# Fitting a minibinder to a mixed polar and nonpolar helical surface

The target, a chemotaxis protein from Rhodobacterales, presents a mostly helical site where leucines and an isoleucine lie among charged and polar side chains. A binder there has to cover nonpolar surface while supplying partners for the polar groups it buries. This run began from a 93-residue minibinder.

Target sequence: MERPDKALGELCAASAWEMEQLRSQMQALEDVVLDVLERGTAPTSQELRSLQDFDLVIQTLSGLSGFYRRVQAQVDEAGPADLPAAAAGVTLEKLRDRLRSAGSMAST

Starting binder: MSEEQEKALEEIERKMKKLEEDYKASGGKGEPDELADLLLKDVQKVLEENGLADKIEPKVAKNIFRRFLIAIKYGYDEEVDEIIEHFLNLVRQ

This is the structural model for those sequences.
Amino acid sequence: MERPDKALGELCAASAWEMEQLRSQMQALEDVVLDVLERGTAPTSQELRSLQDFDLVIQTLSGLSGFYRRVQAQVDEAGPADLPAAAAGVTLEKLRDRLRSAGSMAST
Amino acid sequence: MSEEQEKALEEIERKMKKLEEDYKASGGKGEPDELADLLLKDVQKVLEENGLADKIEPKVAKNIFRRFLIAIKYGYDEEVDEIIEHFLNLVRQ
Repeated sequence: MERPDKALGELCAASAWEMEQLRSQMQALEDVVLDVLERGTAPTSQELRSLQDFDLVIQTLSGLSGFYRRVQAQVDEAGPADLPAAAAGVTLEKLRDRLRSAGSMAST
Repeated sequence: MSEEQEKALEEIERKMKKLEEDYKASGGKGEPDELADLLLKDVQKVLEENGLADKIEPKVAKNIFRRFLIAIKYGYDEEVDEIIEHFLNLVRQ
């Protein structure tokens, strides 16, 4: 039985971490929405500020989706993926940097 | 970011501040969803003309504009300013 190389393991760990952050953020956002609905009044200024986290969640999901599609295209065309190149297309800077670092460390 | 792109962000900021003034002057007349669509059309054109359209998804931008209008409606002036800066920062990154 062949084991995944270190690069694949590190990428999967980074991806799982991103998914857990998204899961946690979505749970907090659901709580805000339900608090507003249960109270039946206008959202507070702080509740409105908290809803900005939707922007981050959506852009992180879009960035991860695009990243994996670029990895898929690389594999389909030529074999082994160039993960730093696939990460370079992510517009959300902090996500791009995390994905690029995972790919670069894997090549050592 | 180019000088031209920074001027585009200033134009977007002016459009948002103009809408804030008009919405306050009207006493909050108009639904945030509909006004956000109108603002998005204007902003998206500026983004496209300056190579910035790929920085933000249109639906994300629209929902930022909906929150912007909600904050204006309820008189959360500090939050209004913060939402403008949030949008501009997302485009800059």

All structures and binding outcomes here were computed, and none was measured.

## 1. L90F

Binder L90, in helix 4, only grazed target D55 and Q59. When L90F was introduced, the predicted complex was tighter, and this design became the current lead. F90 rested against target D55, Q59 and L92, probably filling space that leucine had left open. Hydrogen bonds also appeared from the backbone of binder K55 to target Q59, and from binder Q93 to the backbone of target E93.

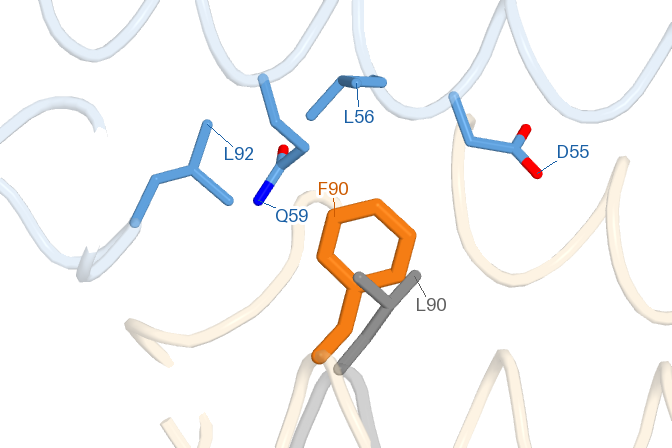
L90F near target D55, L56, Q59 and L92, with the old side chain gray, the new one orange and target residues blue. These views use one predicted model apiece and draw its polar contacts as dashes; only those that persist from model to model count as bonds in the text.

## 2. K45E+L69I

Neither binder K45 in helix 2 nor L69 in helix 3 touched the target consistently. K45E+L69I made predicted binding stronger, and both replacements entered the current lead. The new residues also lacked lasting target contacts, so the interface did not explain the gain, and neither could be credited alone.

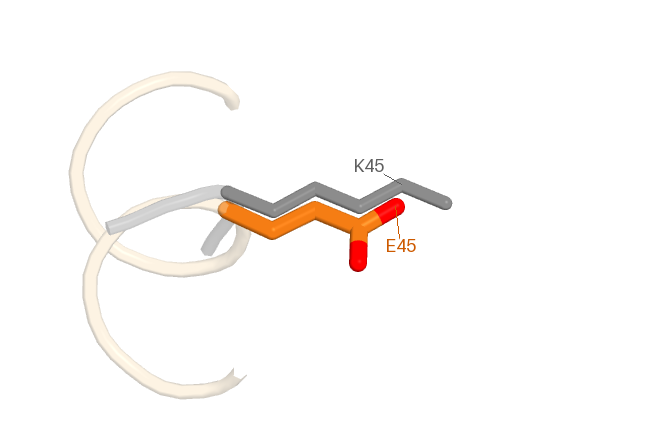
K45E, with no target residue near enough to draw.

## 3. I56A+I64H

Binder I56, in a loop, brushed target Q59, while I64 in helix 3 lay against target D55. The model suggested that I56A+I64H left affinity far lower, and the pair was discarded. No reliable pose emerged. Lost nonpolar bulk at either position might have been responsible.

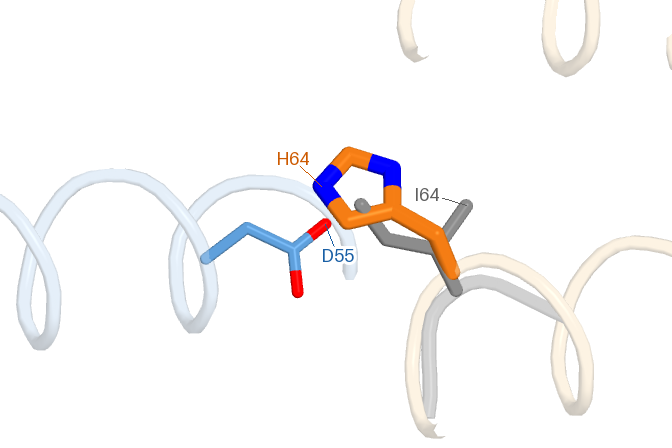
I64H laid onto the earlier design's pose, beside target D55.

## 4. R67W

Binder R67, in helix 3, lay along target L48 and L51 and formed a salt bridge with target D55. When R67W was introduced, the predicted complex was much weaker, so arginine stayed. The variant could not be placed with confidence. Tryptophan probably could not reproduce arginine's pairing of a flexible hydrocarbon stem with a positive tip.

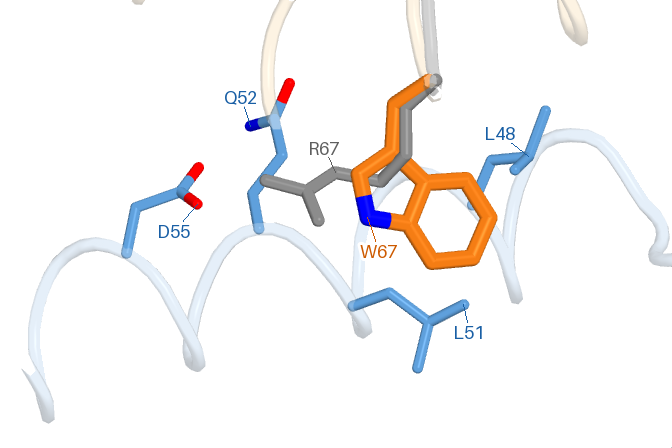
R67W laid onto the earlier design's pose, near target L48, L51, Q52 and D55.

## 5. Y74F+F90Q

Binder Y74, in helix 3, touched target A42, and F90 covered target D55, Q59 and L92. Y74F+F90Q made predicted binding much weaker, and neither was kept. The pose was uncertain, and the loss of the tyrosine hydroxyl could not be separated from the loss of the ring at 90.

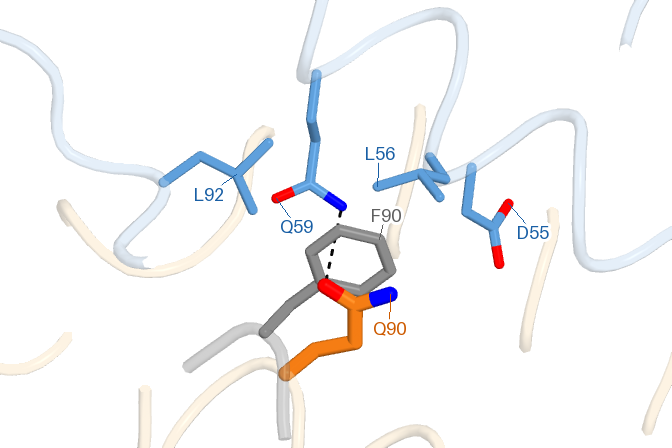
F90Q with target D55, L56, Q59 and L92.

## 6. E57L

Binder E57, in a loop, hydrogen-bonded to target S62 and, through its backbone, to target Q59. The model suggested that E57L left affinity higher than before, and it joined the current lead. L57 kept the backbone bond but lost the one to S62, while binder Q93 stopped resting against target E93. These losses did not explain the gain. Removing a carboxylate that was costly to desolvate may have outweighed them.

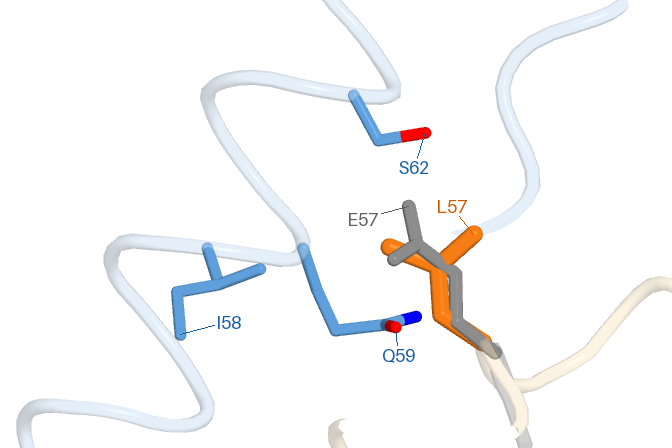
E57L with target I58, Q59 and S62.

## 7. H86N

Binder H86, in helix 4, sat against target Q52 and D55 and hydrogen-bonded to D55. When H86N was introduced, the predicted complex was weaker, and histidine was retained. N86 preserved the hydrogen bond and the Q52 contact but no longer nestled against D55. Binder E82 lost its salt bridge to target R49 and its bond to Q52, and binder Y76 left target L48. The ring apparently supplied a fit that hydrogen bonding alone could not.

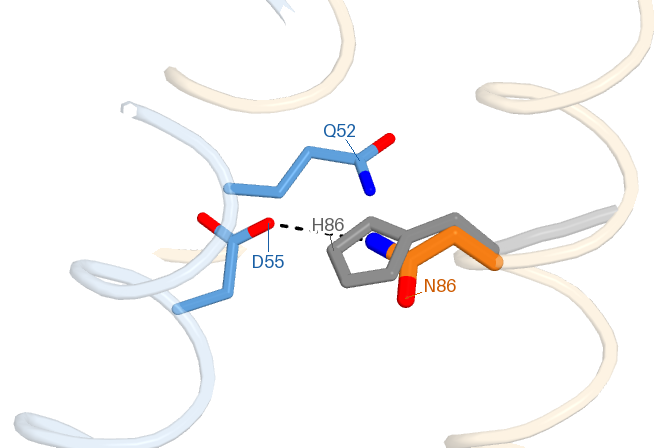
H86N with target Q52 and D55.

## 8. E82D

Binder E82, in helix 4, lay against target R49, formed a salt bridge with it and hydrogen-bonded to target Q52. E82D made essentially no difference to predicted binding and was not adopted. D82 kept all these interactions, suggesting that the shorter acid still reached its partners.

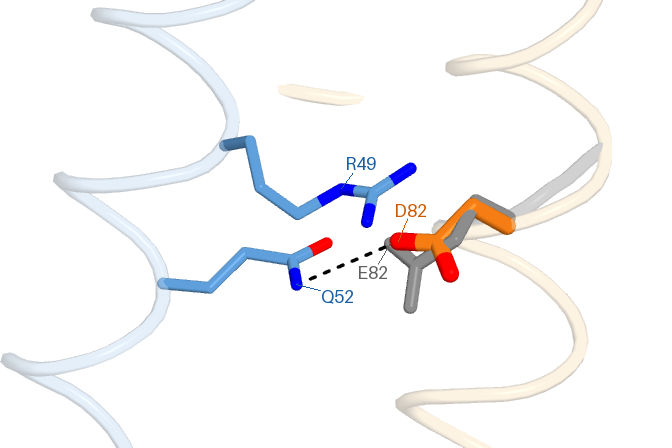
E82D with target R49 and Q52.

## 9. H86D

Binder H86 contacted target Q52 and D55, with a hydrogen bond to the latter. The model suggested that H86D left affinity far lower, and the current lead stood. No dependable pose was found. Aspartate removed the ring and would have put a negative charge beside target D55, which may explain why it fared worse than asparagine.

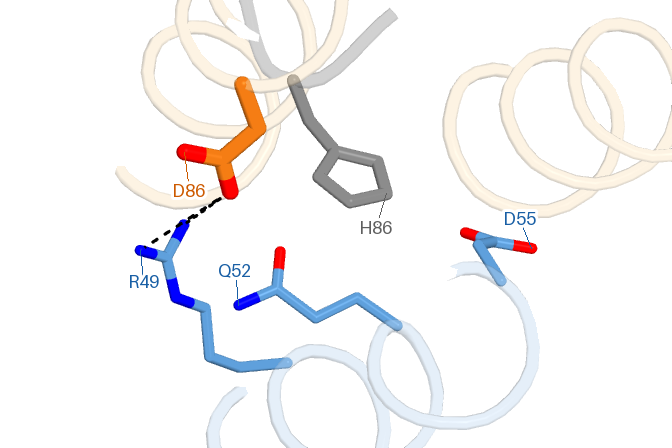
H86D with target R49, Q52 and D55.

## 10. F90N

Binder F90 rested on target D55, Q59 and L92. When F90N was introduced, the predicted complex was much weaker, so phenylalanine stayed. N90 only skimmed Q59, and binder E82 lost its bond to target Q52. A small amide probably left bare the surface that the ring had covered.

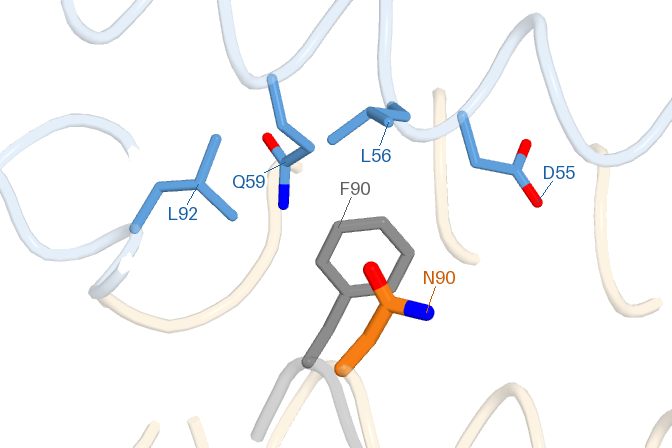
F90N with target D55, L56, Q59 and L92.

## 11. Y76W+F90R

Binder Y76, in a loop, hydrogen-bonded to the backbone of target P43 and touched target T44, S45 and L48. Binder F90 met target D55, Q59 and L92. Y76W+F90R made predicted binding much weaker and was set aside. The model found no trustworthy arrangement. Either the loss of the tyrosine hydroxyl or a charge in place of the ring at 90 could have contributed.

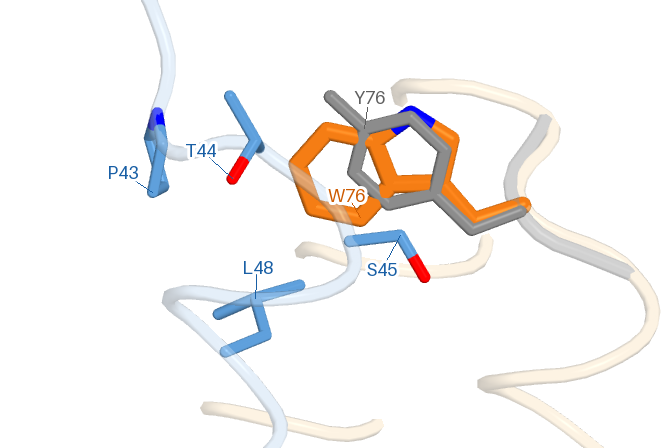
Y76W laid onto the earlier design's pose, near target P43, T44, S45 and L48.

## 12. R67Q

Binder R67 spanned target L48 and L51 and paired with the charge of target D55. The model suggested that R67Q left affinity far lower, and it was rejected. Q67 still touched L48 but lost L51, and a neutral hydrogen bond replaced the salt bridge. Binder E82 and H86 also lost some of their contacts. Together with R67W, this pointed to a need for arginine's combination of reach and charge.

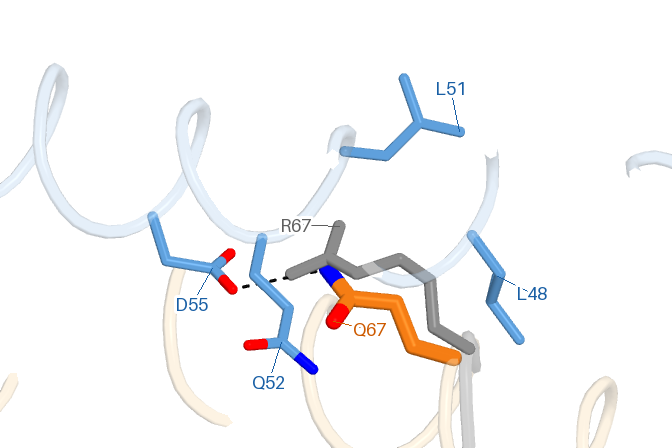
R67Q with target L48, L51, Q52 and D55.

## 13. I56A+F90E

Binder I56 lightly touched target Q59, and F90 lay over target D55, Q59 and L92. When I56A+F90E was introduced, the predicted complex was much weaker, and neither was carried forward. Its pose was unresolved. Repulsion between E90 and target D55 was plausible, but I56A, also present in design 3, was never tested alone.

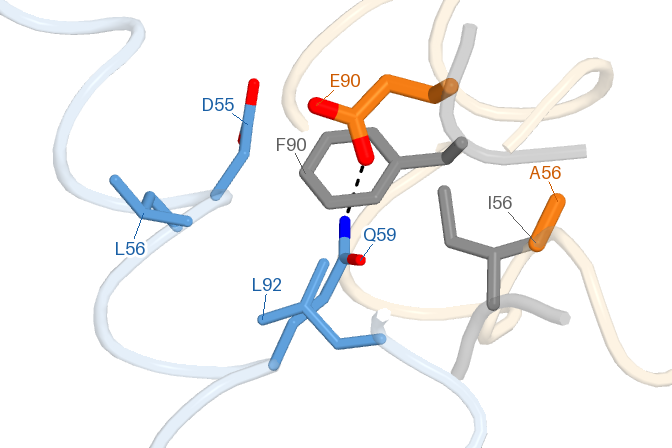
F90E and I56A with target D55, L56, Q59 and L92.

## 14. I56L+L57F

Binder I56 grazed target Q59, to which the backbone of L57 was hydrogen-bonded. I56L+L57F made predicted binding much weaker, leaving the current lead unchanged. L56 had no persistent target contact, and F57 leaned on target S62. The backbone bonds from binder 55 and 57 to Q59 vanished, as did binder Y76's contact with target L48 and binder E82's salt bridge. One or both replacements may have shifted the loop and unsettled the wider interface.

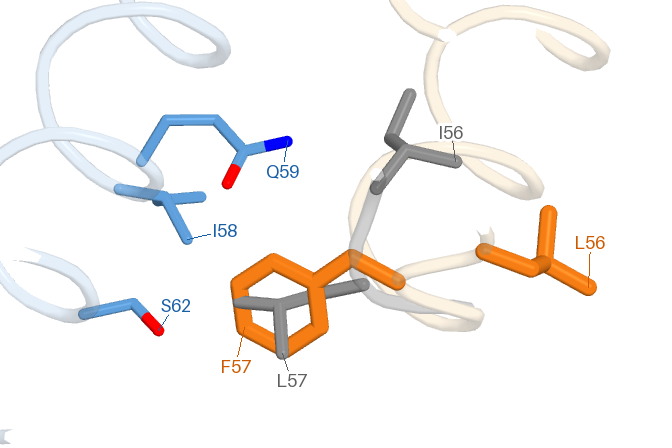
L57F and I56L with target I58, Q59 and S62.

## 15. I64R+A71L

In helix 3, binder I64 rested on target D55, and A71 made slight contact with target L48. The model suggested that I64R+A71L left affinity far lower, and both were dropped. No credible pose resulted. Although arginine might have paired with D55, either larger side chain could have crowded the interface.

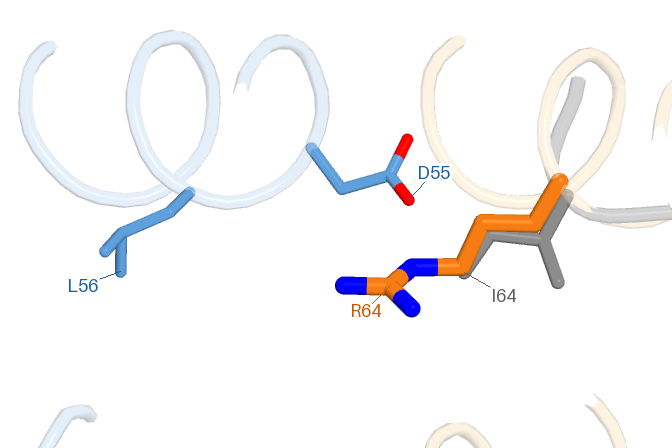
I64R laid onto the earlier design's pose, near target D55 and L56.

## 16. D54N+E82D

Binder D54, in a loop, just reached target T91, while E82 engaged target R49 and Q52. When D54N+E82D was introduced, the predicted complex was about as tight as before, and the current lead was kept. Both new residues preserved the old contacts, though binder E79 now leaned on target S45 instead of R49. Since E82D alone had been neutral, the charge at 54 seemed to matter little.

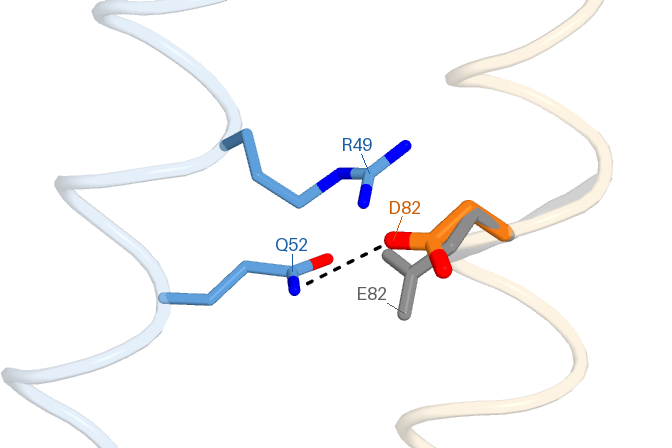
E82D with target R49 and Q52.

## 17. L57D+E79P

Binder L57 bonded to target Q59 through its backbone, and E79, in helix 4, lay against target R49 in a salt bridge. L57D+E79P made predicted binding weaker and was not retained. D57 kept the backbone bond, while P79 touched target S45 and lost R49. Binder I70 left target L48, and binder E82 lost its bond to target Q52. The missing salt bridge, proline's backbone constraint or the return of an acid at 57 could each have played a part.

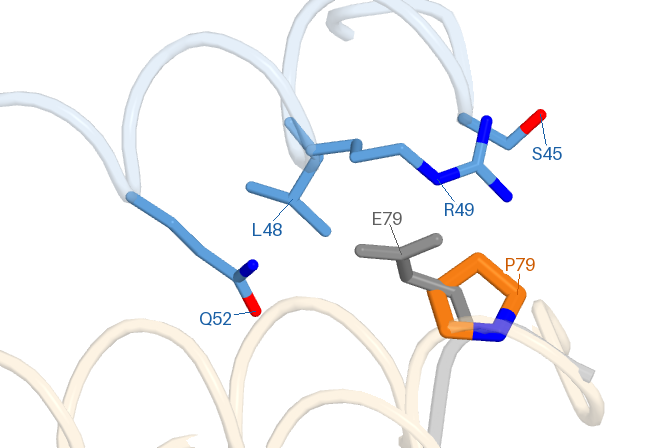
E79P with target S45, L48, R49 and Q52.

## What this target wants from a binder

The best design was design 6, carrying K45E+E57L+L69I+L90F. It was predicted to bind far more strongly than the starting binder, with a confidently modelled interface.

Final binder: MSEEQEKALEEIERKMKKLEEDYKASGGKGEPDELADLLLKDVQEVLEENGLADKILPKVAKNIFRRFIIAIKYGYDEEVDEIIEHFLNFVRQ

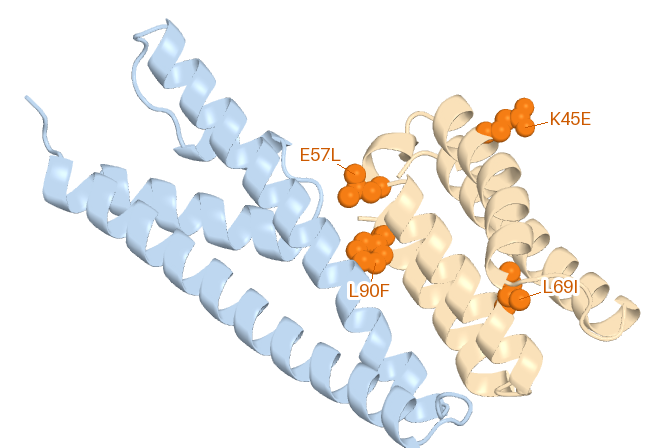
The final complex, with the target pale blue, the binder pale orange and side chains that differ from the start as orange spheres.

The predictions favored an interface built around target D55. Single replacements supported arginine at binder 67, crossing target L48 and L51 to reach that acid, histidine at 86, fitting against it with a hydrogen bond, and phenylalanine at 90, covering it along with target Q59 and L92. They also favored leucine over glutamate at 57, in a loop whose backbone bonded to Q59. Either acid served at binder 82, opposite target R49 and Q52.

Binder V60, I64, I70, Y74 and Y76 supplied further nonpolar and aromatic contact, and E79 added a salt bridge to target R49, but their individual contributions were never isolated. Neither were those of binder E45 and I69, which helped as a pair without lasting target contact.

The predictions argued against removing arginine at 67, trading the rings at 86 or 90 for small polar groups, and placing an acid at 86 beside target D55. Changes at binder 56 and 64 also warranted caution, although they were only tested in combinations.